# Design review: a minibinder for the bS18 alanine N-acetyltransferase

The target was the bacterial [ribosomal protein bS18]-alanine N-acetyltransferase, which acetylates the amino terminus of bS18.

Target sequence: MTATIRPMQPADMNRVLAIERQCHGYPWPEEIFNDELAADHAHIDVLEEDGEIAGYLCWWLIAGEIEIQNVATALRYRRRGVGRRLMEYLLAEAARLEVSRMLLEVRVGNVGAIALYRAFGFTDCGLRRTYYPDGEDALLMEKFLGE

Starting binder sequence: NKERILFRKRIKIFSLVLDQYAKKKGIKHIPEKLKRKYKRNFLIAFAEFYEENKDKPLKEILINFKKFVKEFFLENLGFEDEELDKEIDKILGL

The target site spanned an acidic helix (E31, I32, D35, E36), several strands (including W60, I62, E65, E67 and R101), and loops carrying W28 and R128 through P133. The 94-residue binder met it with two helices and a loop.

All structures and outcomes here were computed predictions, not laboratory measurements. Each design was built on, and compared with, the best so far, called the incumbent.

## 1. I11->L

I11->L, in binder helix 1, was predicted to be neutral and was not kept. Isoleucine had only grazed target L140. Leucine formed a backbone hydrogen bond with target R128, but binder D19 lost its salt bridge to that arginine, possibly an even trade.

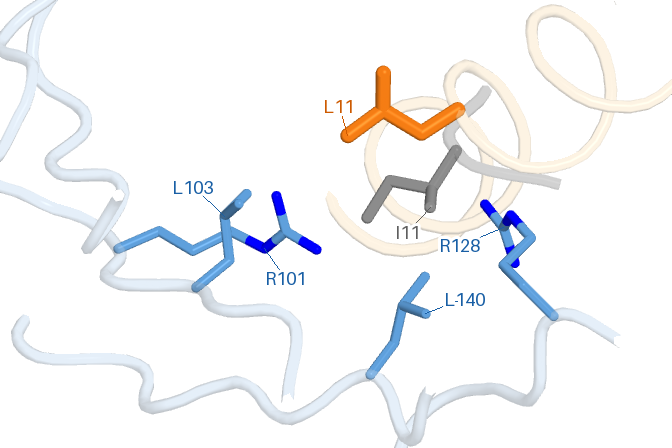
I11->L near target L103, R128 and L140, with the old side chain gray, the new one orange and target residues blue. The close-ups each come from a single predicted structure, whose polar contacts are dashed; the text goes by what most predictions agree on, which may be fewer bonds.

## 2. R36->L

R36->L, in helix 2, gave a large predicted gain and became the incumbent. Arginine had lain against target W28 and W60, with a salt bridge to E36 and a hydrogen bond to Q69. Leucine gave up those polar links, kept both tryptophans and added target I32. This hydrophobic patch probably suited a compact nonpolar side chain better than a charge.

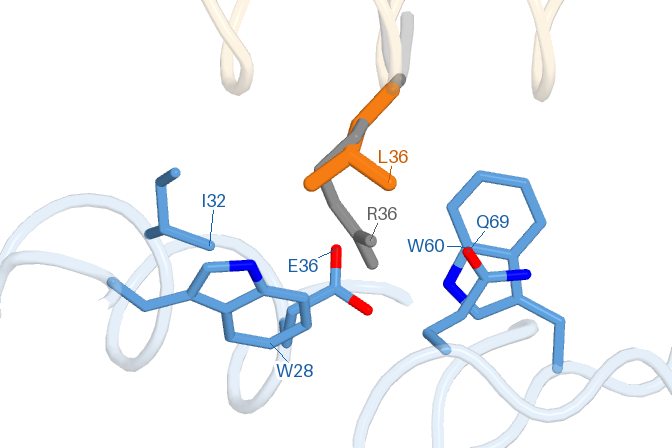
R36->L among target W28, I32, E36, W60 and Q69.

## 3. L36->Y + I44->R

L36->Y + I44->R, both in helix 2, was predicted to be severely damaging. Binder L36 had occupied the tryptophan patch, and I44 had rested on target I62. The new complex could not be modelled reliably, leaving its contacts unknown. Tyrosine's bulk or arginine's charge may have disrupted nonpolar packing, but neither was tested alone.

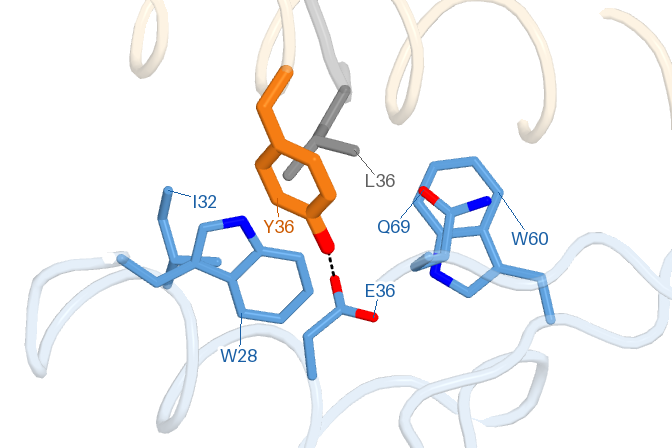
L36->Y with target W28, I32 and W60.

## 4. R10->Y

A predicted loss followed R10->Y in helix 1. Arginine's salt bridge to target E65 gave way to a glancing contact with target R128, and binder F7, I11 and S15 also lost interactions. New contacts elsewhere apparently did not compensate, and binder E3 now lay near the like charge of target E65.

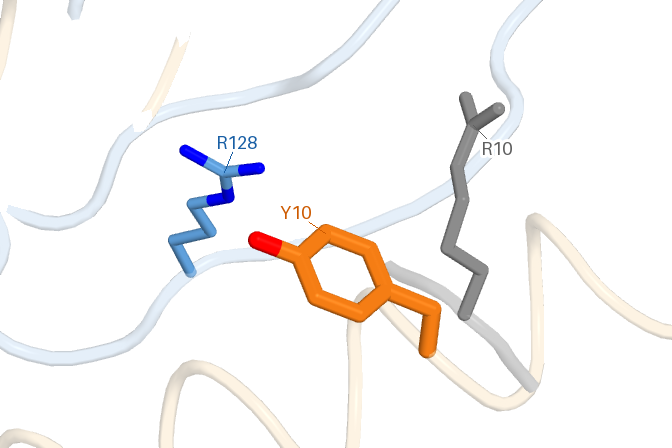
R10->Y near target R128, with the old binder superimposed on the new pose.

## 5. L43->R

L43->R, in helix 2, was predicted to stabilize the complex and was carried forward. Leucine had touched target W60 and I62. Arginine kept I62, formed salt bridges with target E65 and E67, and hydrogen-bonded to the E65 backbone. Its aliphatic stem and charged tip seemed to match this boundary between nonpolar and acidic surface.

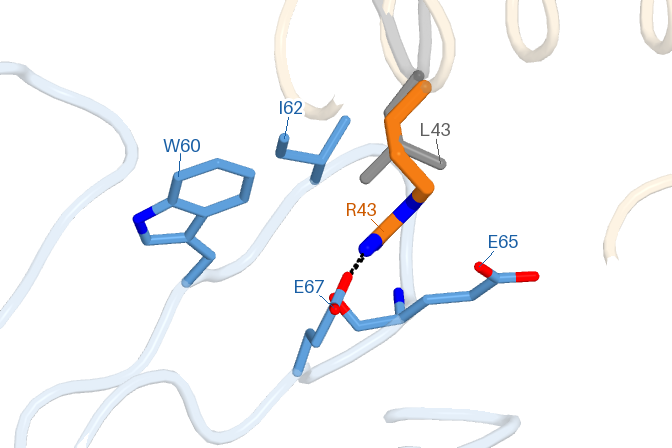
L43->R beside target W60, I62, E65 and E67.

## 6. I11->V + F14->Y

The helix 1 pair I11->V + F14->Y was predicted to be tolerated, leaving the incumbent unchanged. Valine retained isoleucine's contact with target C125 and added L140, while tyrosine leaned on target R128, which phenylalanine had only brushed. Packing lost at binder R8 and L18 may have offset these additions.

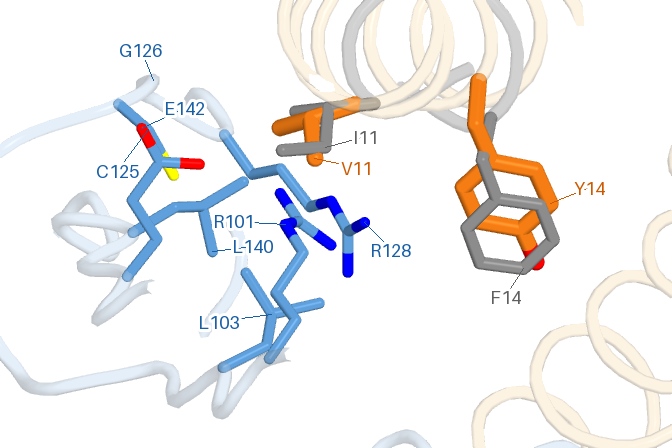
I11->V + F14->Y near target C125, R128 and L140.

## 7. F7->K

F7->K, in helix 1, was predicted to be deleterious. Lysine preserved the contact with target R101 and added a salt bridge to E65, but binder I11 lost target C125, and binder L18 and K35 lost interactions with target Y131. The ring may have seated the helix in a way that a flexible charged chain could not.

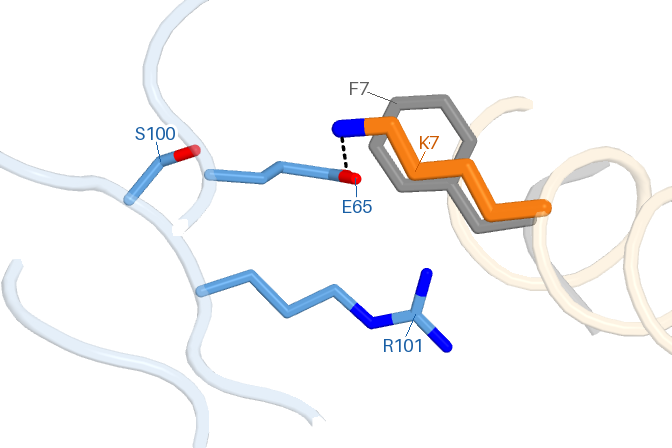
F7->K beside target E65, S100 and R101.

## 8. F7->Y + E32->K

Together, F7->Y + E32->K produced a predicted loss. Tyrosine kept target R101 and added E65. In helix 2, lysine still lay against target W28 and I32 but lacked glutamate's hydrogen bond to W28. Lysine cannot accept a bond from the indole NH, a plausible cost, although the two substitutions were not separated.

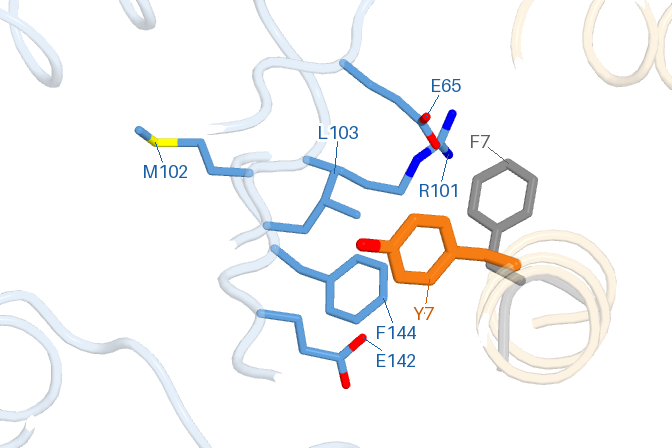
F7->Y among target E65, R101, L103, E142 and F144.

## 9. K35->Y

K35->Y, in helix 2, made no appreciable predicted difference and was set aside. Tyrosine stayed against target Y131, exchanging lysine's hydrogen bond to that residue's backbone for bonds to target E105 and R128. Binder R8, I11 and L18 lost packing, perhaps cancelling any benefit.

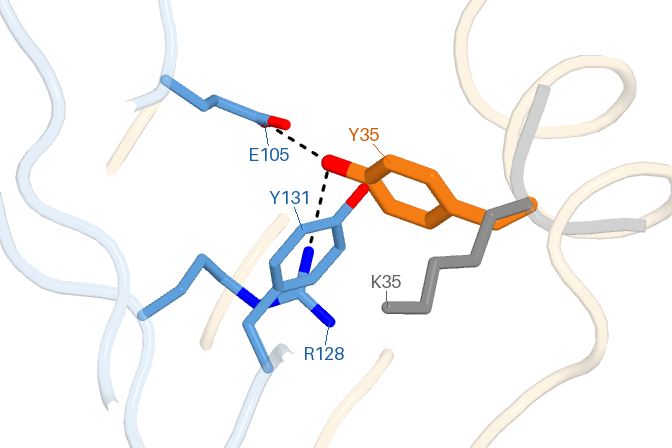
K35->Y with target E105, R128 and Y131.

## 10. S15->E

S15->E, in helix 1, was predicted to destabilize the complex. Glutamate still touched target R128 but lost serine's hydrogen bond to it and brought a negative charge close to target E105. Both the missing bond and repulsion could have contributed.

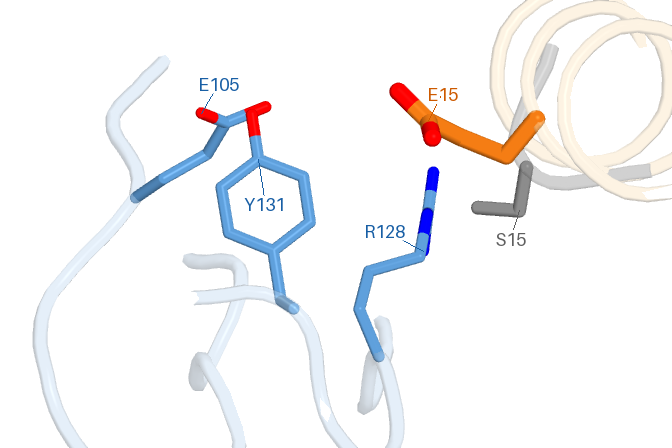
S15->E near target E105, R128 and Y131.

## 11. R4->H

The prediction for R4->H, early in helix 1, was neutral, so arginine stayed. Histidine maintained packing against target F144 and replaced the salt bridge to target E147 with a hydrogen bond, suggesting that a full charge was dispensable here.

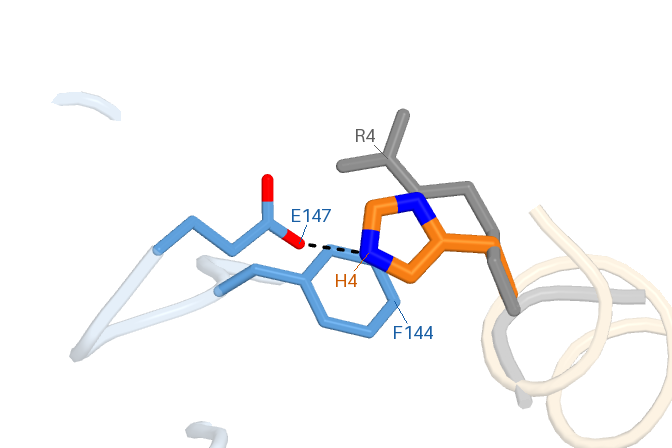
R4->H beside target F144 and E147.

## 12. F7->E

F7->E brought a large predicted loss. Glutamate kept phenylalanine's contact with target R101 and formed a salt bridge to it, but also sat near the like charge of target E65. Binder R8, I11 and L18 lost packing. Both charges had now fared worse than phenylalanine, suggesting that an uncharged ring better suited this mixed surface.

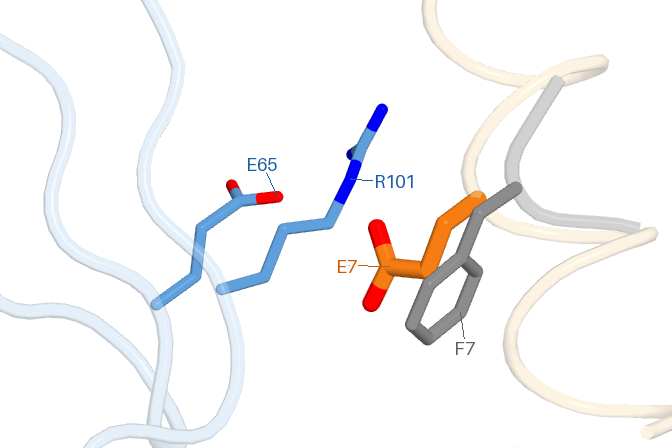
F7->E with target E65 and R101.

## 13. H29->M

H29->M, in the loop between the interface helices, was predicted to be damaging. Histidine had rested on target P133, whereas methionine also reached Y131 and Y132. Binder R8 and I11 lost target C125, and binder L18 lost target Y131, so broader loop contact may have come at the expense of helix 1.

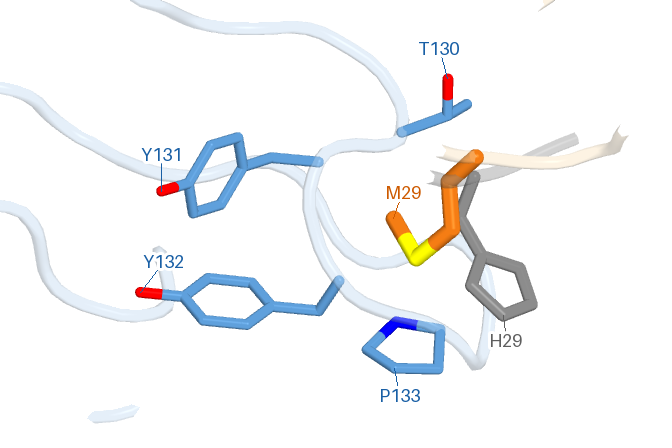
H29->M along target T130, Y131, Y132 and P133.

## 14. L36->R

The reversion L36->R was predicted to be deleterious. Arginine retained leucine's packing partners and recovered its links to target E36 and Q69, while binder E32 lost its hydrogen bond to target W28. As in design 2, polar bonds seemed not to repay the cost of placing a charge against this patch.

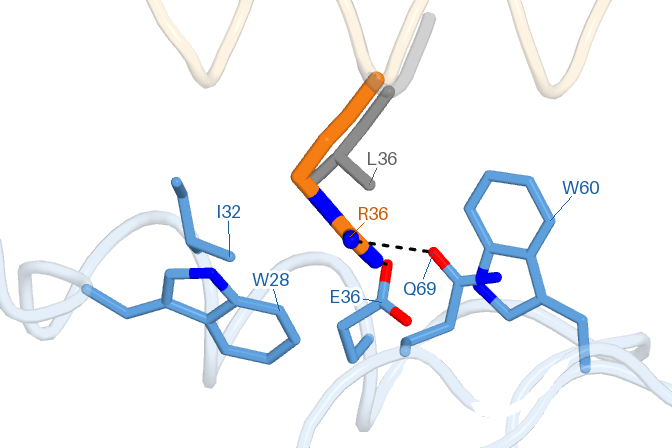
L36->R among target W28, I32, E36, W60 and Q69.

## 15. S15->A

S15->A resulted in a predicted loss. Alanine touched target R128 without serine's hydrogen bond, and binder L18 and K35 lost interactions with target Y131. Since alanine added neither bulk nor charge, the missing hydroxyl was the simplest explanation shared with S15->E.

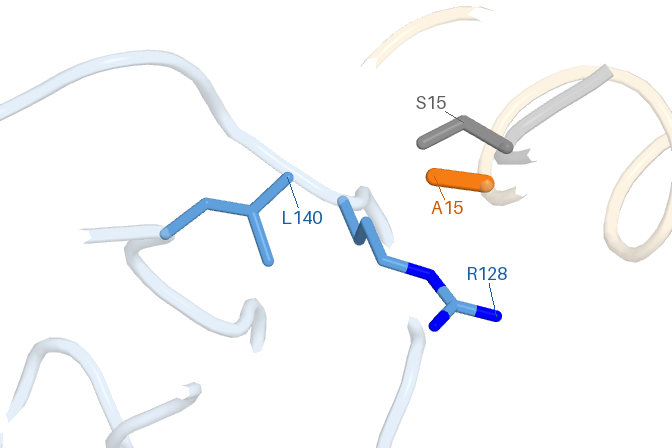
S15->A near target R128 and L140.

## 16. A22->K + R40->A

A22->K + R40->A was predicted to be advantageous and became the incumbent. In helix 1, lysine hydrogen-bonded to target T130, where alanine had made no consistent contact. In helix 2, alanine kept arginine's contact with target W60 but gave up H41. Binder F7 gained target L103 and E142, while binder R43 traded its salt bridge with target E67 for a hydrogen bond to the I62 backbone. The added lysine, the smaller side chain beside W60, or both could have helped.

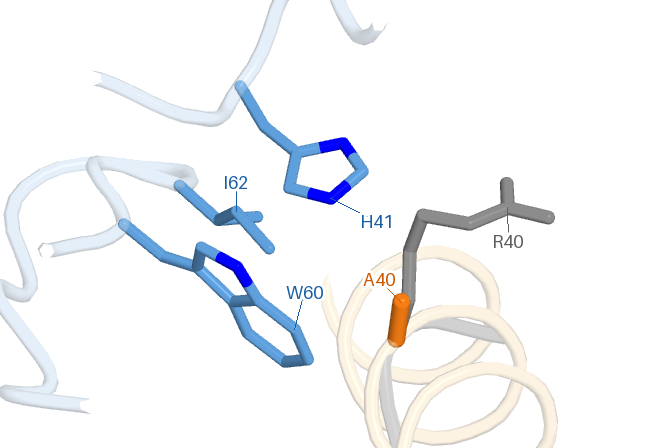
R40->A beside target H41, W60 and I62.

## What the predictions favored

Design 16 was the best overall, carrying R36->L + L43->R + A22->K + R40->A. It showed a large predicted gain over the start, and its interface was modelled with confidence.

Final binder sequence: NKERILFRKRIKIFSLVLDQYKKKKGIKHIPEKLKLKYKANFRIAFAEFYEENKDKPLKEILINFKKFVKEFFLENLGFEDEELDKEIDKILGL

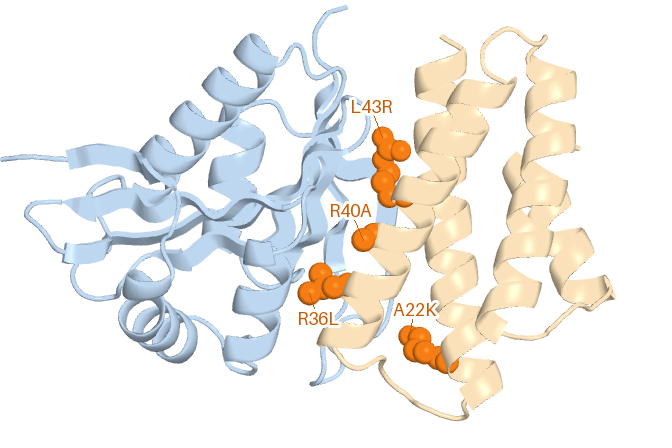
The final complex, with the target pale blue, the binder pale orange and side chains that differ from the start as orange spheres.

On binder helix 2, the predictions most clearly favored leucine at 36, against target W28, I32 and W60, and arginine at 43, spanning target I62 and E65. Helix 1 did best with phenylalanine at 7, arginine at 10 for target E65, and serine at 15 for target R128. Histidine was preferred to methionine at loop position 29. Binder K22 and A40 were supported only as a pair, and evidence for keeping E32 and I44 also came from paired substitutions. Positions 4, 11, 14 and 35 tolerated the alternatives tried.

The predictions argued against a charge at binder position 7, arginine at 36, removal of the S15 hydroxyl, and L36->Y + I44->R. They favored nonpolar side chains on the tryptophan patch, with positive charge at its acidic edge.